# Side-chain swaps in a minibinder for a ROK family protein

How does a small protein grip a surface where charged, polar and greasy groups lie side by side? This site on a ROK family protein from Bacillaceae mixes glutamates, histidines, a valine and a tyrosine across helices and a loop. A binder must cover the nonpolar parts while compensating the polar groups it pulls away from water.

Target: MFCFFAEYAPLTTISILTSNGDVKASRKVFVSKETFVNDLTEKMVELSHEQGLYHNDVFAIGVVVDAEEMLGRESQEQLQKDLEASFGFPSVVDSDKDFVQKKLLQNAK

Starting binder, 70 residues: MLKIFEITIPYKGRRRLVIYLRLVDKNGNVLSRFLEVFDEKRGRFVYVPKEDKVAYDDAEAVAREVEANQ

Co-folded model of the target and the binder:
């Protein structure tokens, strides 16, 4: 089982993590604020297919983003809902990278 | 939002189980399509390249029939 991981920036880093937290694959992609969830969904699915992973191989997505700078607190909750609706599995959203990684990996063990 | 269809299509001379993923925006416009076919020799799904337009169009046609019956 694997999880998706994204670190929002002007050039967003997307990754696929193993259940142990190792990086299986990573790349930098441009993701628009206005279409963030759809852009991220497309890029993550593309990356997973290149790695020989398919929809049922991924169990969650974590997104590292400063919700106050990009979106308000209530916008963070909406981002989580939008991610879950788009991917079809749980999401973790927080500005703290270590928190997101720990939360994701708790469900992998 | 990904719309996911577990369907069968004709593929390389046989009917095969596929997972077809359609990424749509809030207005229903199709932003992207992805197709995974079950490879019996390997015992797992494999990615179908987007250049295989026949396979993708067949999957879309079946997905539309599924949607019409919902």
């Amino acid at each position: 089982m694997f999880c998706f991981f994204a670190e929002y920036a002007p050039l967003t880093t997307i990754s696929i993590l193993t259940s142990n937290g190792d990086v299986k694959a990573s790349r930098k992609v441009f993701v628009s604020k206005e279409t963030f969830v759809n852009d991220l969904t497309e890029k993550m699915v593309e990356l997973s297919h290149e790695q020989g992973l398919y929809h049922n191989d991924v169990f969650a997505i974590g997104v590292v983003v400063d919700a106050e700078e990009m979106l308000g607190r209530e916008s963070q909750e909406q981002l989580q809902k939008d991610l879950e609706a788009s991917f079809g599995f749980p999401s973790v959203v927080d500005s703290d990278k270590d928190f997101v990684q720990k939360k994701l990996l708790q469900n992998a063990k | 939002m990904l719309k996911i269809f577990e369907i069968t299509i004709p593929y390389k001379g046989r009917r095969r189980l596929v997972i077809y993923l359609r990424l749509v925006d809030k207005n229903g416009n199709v932003l992207s399509r992805f197709l995974e076919v079950f490879d019996e020799k390997r015992g797992r799904f494999v990615y179908v390249p987007k250049e295989d337009k026949v396979a993708y169009d067949d999957a879309e046609a079946v997905a539309r029939e599924v949607e019409a019956n919902q």

The binder presents a four-stranded sheet. Its Leu2 and Leu23 meet target Thr41, its Ser32 and Phe34 face the helix around target Glu42, and its Glu36 and Phe45 reach target Tyr54 in the loop.

All structures and outcomes here are computed predictions, and real binding may differ. Each variant is built on, and compared with, the best design so far, called the reference.

1. With Ile19 to Val and Ser32 to His, predicted affinity falls. In the reference, Ser32 hydrogen-bonds to target Glu42, while Ile19 only grazes target Asn56. Losing the serine's bond is one possible cause, but the variant cannot be placed reliably on the target, and either swap could be responsible. The starting design remains the reference.

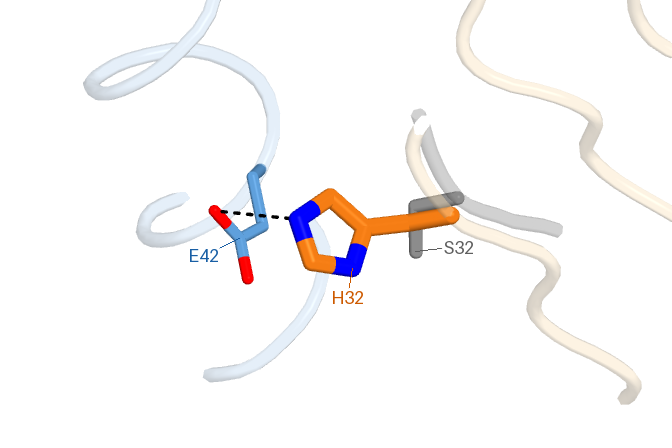
Ser32 to His beside target Glu42, with the old side chain in gray, the new in orange and the target in blue. Each close-up shows one of several predicted models, with close polar atoms joined by dashes; a bond that most other predictions lack is treated as absent in the text.

2. Given Phe45 to Trp, the model expects improved binding. On strand 4, the phenylalanine rests against target Tyr54; the larger indole keeps that contact and extends to target His55. Binder Ile19 and Glu36 now also touch His55, Glu36 with a hydrogen bond, while binder Ile4 loses touch with it. Fuller enclosure of this histidine plausibly explains the gain, and Trp45 is carried forward.

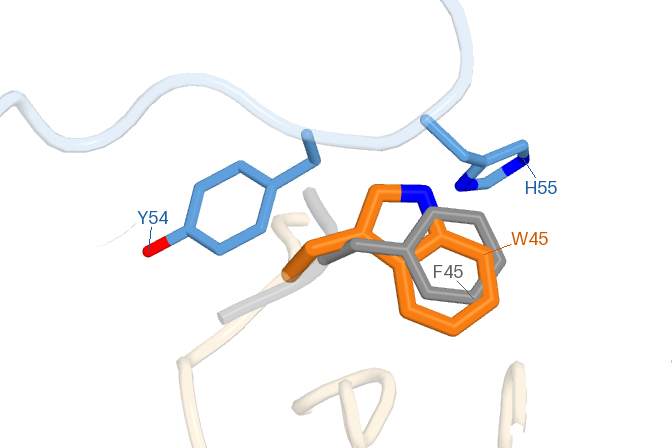
Phe45 to Trp, with target Tyr54 and His55.

3. Honestly, the variant with Ile19 to Ser and Ser32 to His looks like a long step backward in the prediction. Ile19, on strand 2, now lies against target His55, and a hydroxyl may be a poor substitute for its hydrocarbon. With no dependable bound structure, and position 32 changed too, that remains a guess. The reference stands.

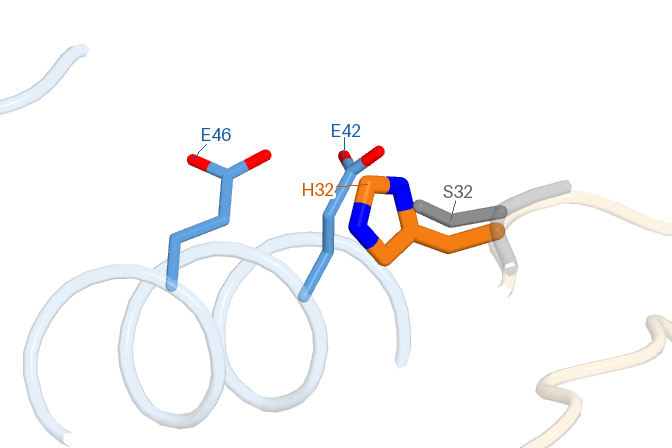
Ser32 to His, overlaid on the reference pose near target Glu42 and Glu46.

4. With Phe34 to Gln applied, modelled binding is greatly reduced. From strand 3, the phenyl ring spreads across target Glu42, Val45, Glu46 and His49, whereas the variant finds no convincing position. A flexible, polar amide probably cannot cover the valine and the glutamates' carbon stems as the ring does. Phe34 stays.

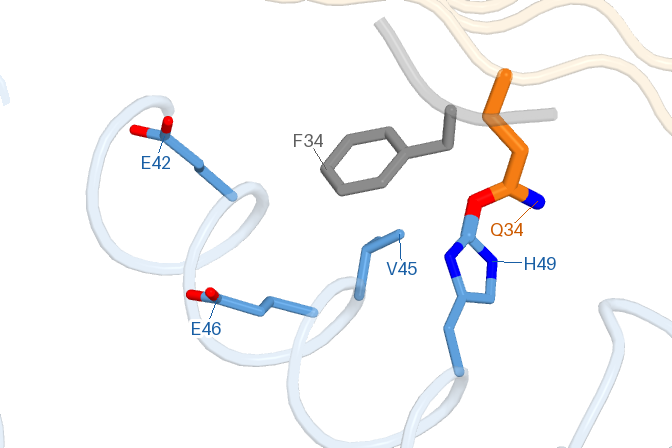
Phe34 to Gln, facing target Glu42, Val45, Glu46 and His49.

5. With Phe34 to His, computed affinity falls steeply. Histidine offers the same helical patch a flat ring, but a smaller, more polar one, and no trustworthy complex emerges. Taken with the glutamine result, this suggests that the patch needs hydrophobic cover as well as a suitable shape. Phe34 is again retained.

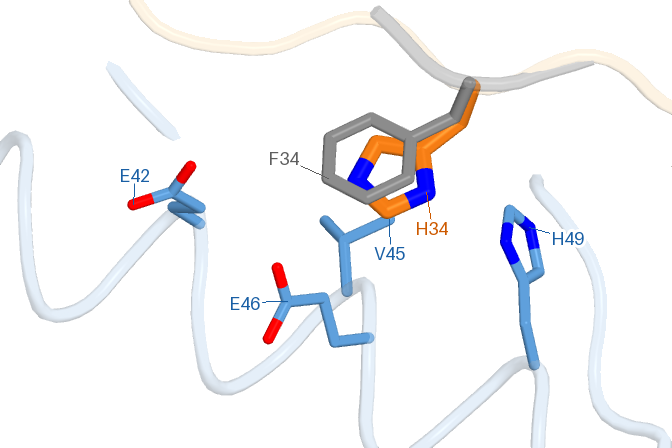
Phe34 to His on the reference pose, with target Glu42, Val45, Glu46 and His49.

6. Given Ser32 to Ala and Val46 to Tyr, binding is expected to improve. Ala32 still leans on target Glu42 without the serine's hydrogen bond, so that bond appears dispensable. Position 46, on strand 4, only brushes target Tyr54 before and after. The contacts do not explain the gain or assign it to either swap. Both enter the reference.

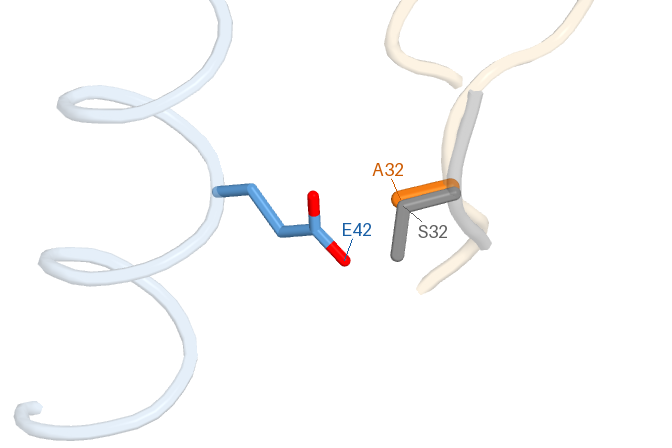
Ser32 to Ala, next to target Glu42.

7. The Leu2 to Arg variant looks like a major setback for predicted binding. On strand 1, Leu2 nestles against target Thr41 and forms a backbone-to-backbone hydrogen bond with target Ser86. The variant's placement is uncertain, but a long, charged side chain may suit this spot poorly and disturb the backbone pairing. Leu2 is kept.

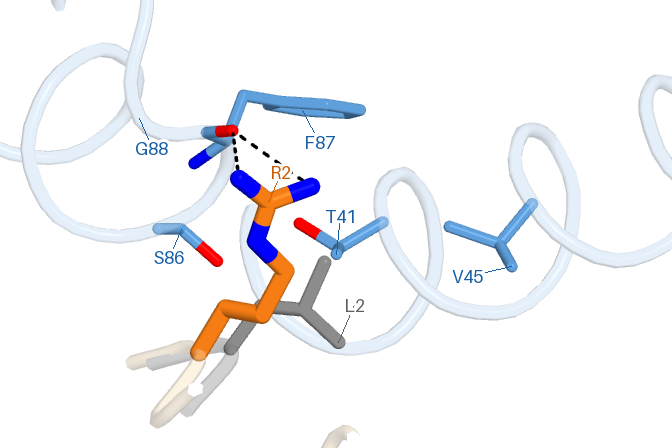
Leu2 to Arg among target Thr41, Val45, Ser86, Phe87 and Gly88.

8. With Ala32 to Asn and Glu36 to His applied, computed binding is much weaker. Glu36, on strand 3, hydrogen-bonds to target His49 and His55, including the latter's backbone, and lies against target Tyr54. Histidine probably cannot reproduce the carboxylate's network. The variant has no reliable pose, though, and Asn32 may share the blame. Neither swap is kept.

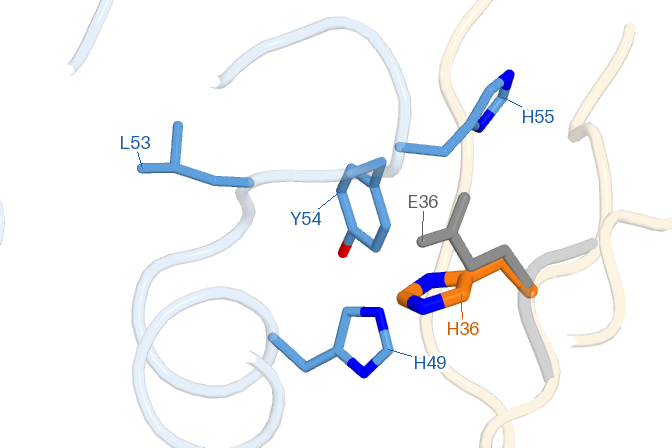
Glu36 to His on the reference pose, with target His49, Leu53, Tyr54 and His55.

9. With Ile19 to Tyr and Glu36 to Ser, predicted affinity drops sharply. Both original residues touch target His55. Serine is probably too short to bridge the target histidines, and tyrosine may crowd the loop, although no clear binding geometry is available to check either idea. The reference is unchanged.

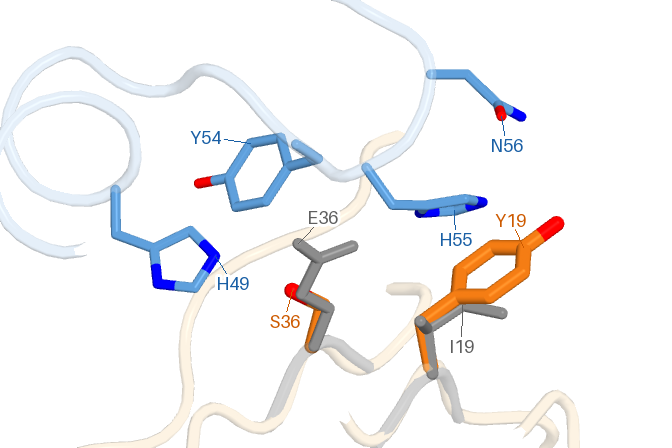
Glu36 to Ser and Ile19 to Tyr on the reference pose, near target His49, Tyr54, His55 and Asn56.

10. Given Leu2 to Asp and Trp45 to Ser, the model expects severely diminished binding. Small polar groups replace the leucine against target Thr41 and the indole against target Tyr54 and His55, and the binder finds no settled position. Packing is presumably lost at both ends of the site, in unknown proportions. Both swaps are dropped.

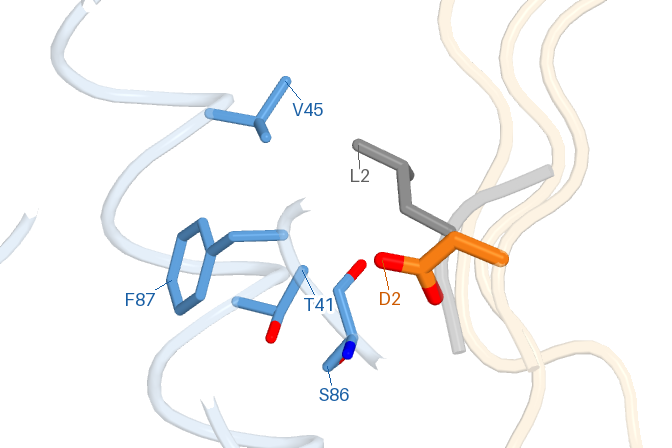
Leu2 to Asp on the reference pose, with target Thr41, Val45, Ser86 and Phe87.

11. Honestly, Leu23 to His looks like a step backward in the model. On strand 2, leucine sits against target Thr41 and Glu42. Histidine keeps these neighbours and adds target Asn38, while binder Met1 gains contact with target Ser86. Extra contact need not help: stripping water from a polar ring may cost more than it returns. Leu23 remains.

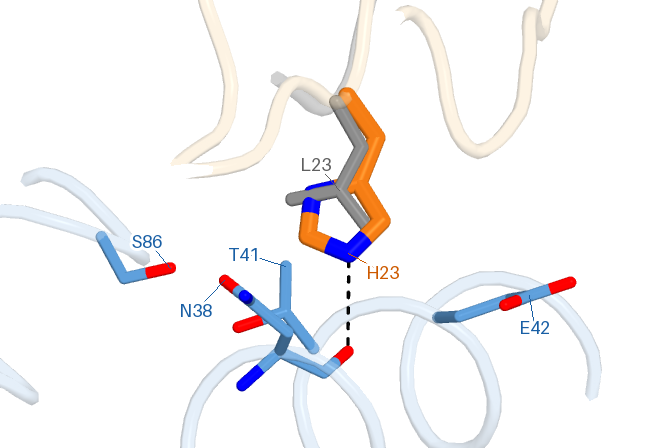
Leu23 to His, with target Asn38, Thr41, Glu42 and Ser86.

12. With Ile19 to Gln and Tyr46 to Phe applied, predicted binding is greatly reduced. Gln19 merely skims target His55 and Asn56, and binder Glu36 and Trp45 lose contacts with His55. New contacts from binder Ile4 to His55 and binder Met1 to target Ser86 do not compensate. Position 46 still hardly reaches target Tyr54, so glutamine is the likelier culprit, though it is not tested alone. The reference holds.

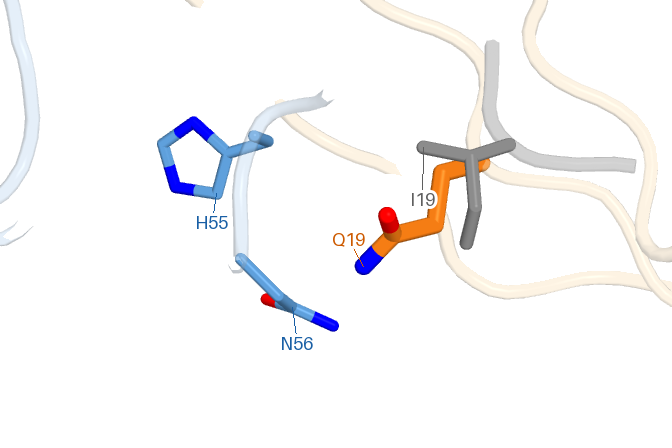
Ile19 to Gln, beside target His55 and Asn56.

13. With Leu2 to Tyr and Ala32 to Tyr, modelled affinity falls a long way. Rigid phenol rings replace the aliphatic groups that meet target Thr41 and Glu42, respectively. Either ring might fit badly against the helix, but without a credible complex the cause is unresolved. Neither is carried forward.

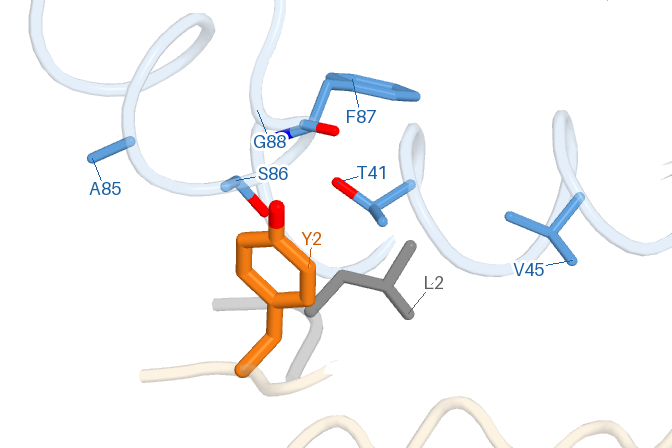
Leu2 to Tyr on the reference pose, among target Thr41, Val45, Ala85, Ser86, Phe87 and Gly88.

14. Given Glu36 to Lys, far poorer binding is expected. Glutamate can accept hydrogen bonds from target His49 and His55, whereas charged lysine only donates them and carries the opposite sign. The variant cannot be positioned with any certainty. This lone swap ties the loss to position 36, probably through its polar network, and Glu36 stays.

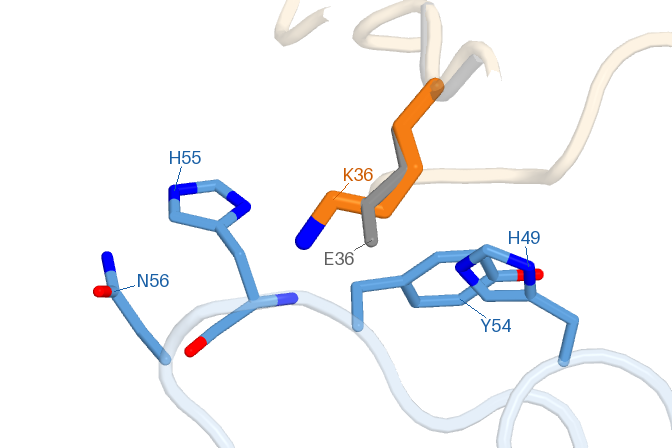
Glu36 to Lys on the reference pose, with target His49, Tyr54, His55 and Asn56.

15. The variant with Arg14 to Lys and Glu36 to Asp looks like a large loss in predicted binding. Its pose is undetermined, although both charges are preserved. Arg14, on strand 2, has no lasting contact with the target, so suspicion falls on Asp36, which is one methylene shorter and may fail to span target His49 and His55. Both swaps are set aside.

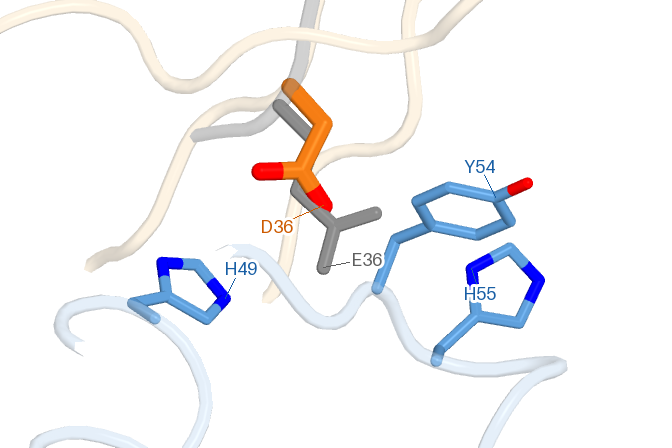
Glu36 to Asp, near target His49, Tyr54 and His55.

16. With Ile19 to Ala and Ala32 to Arg applied, computed binding is greatly enhanced. Arg32 keeps the packing against target Glu42 and adds salt bridges to it and to target Glu46, a helical turn away. Ala19 still touches target His55, which now also meets binder Ile4 and hydrogen-bonds to binder Glu6. Charge pairing and extra room around the histidine may both contribute, but their shares cannot be separated. This variant becomes the reference.

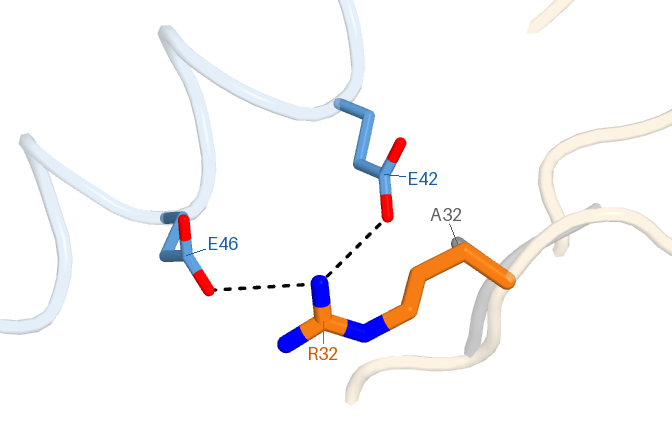
Ala32 to Arg, with target Glu42 and Glu46.

The best design overall is variant 16, which carries Ala19, Arg32, Trp45 and Tyr46. It is predicted to bind far better than the start, with a confidently modelled interface.

Final binder: MLKIFEITIPYKGRRRLVAYLRLVDKNGNVLRRFLEVFDEKRGRWYYVPKEDKVAYDDAEAVAREVEANQ

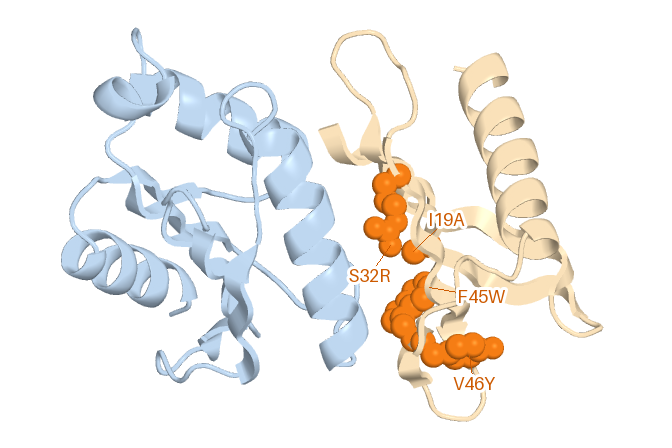
The final complex, with the target in pale blue, the binder in pale orange and side chains that differ from the start as orange spheres.

Along the target helix, the predictions favor hydrophobic cover: binder Leu2 and Leu23 against target Thr41, and binder Phe34 over target Val45, with the backbone of Leu2 paired to target Ser86. They also favor arginine at binder position 32, facing target Glu42 and Glu46, at least when alanine occupies position 19.

At the target loop, they favor glutamate at binder position 36, apparently for both its charge and its reach to target His49 and His55. Tryptophan suits position 45, spanning target Tyr54 and His55, and a small nonpolar residue appears to suit position 19. Binder Tyr46 has no demonstrated role of its own. The swaps to avoid are polar or charged replacements at binder positions 2, 23 and 34, departures from Glu36 and, less certainly, polar or aromatic side chains at position 19.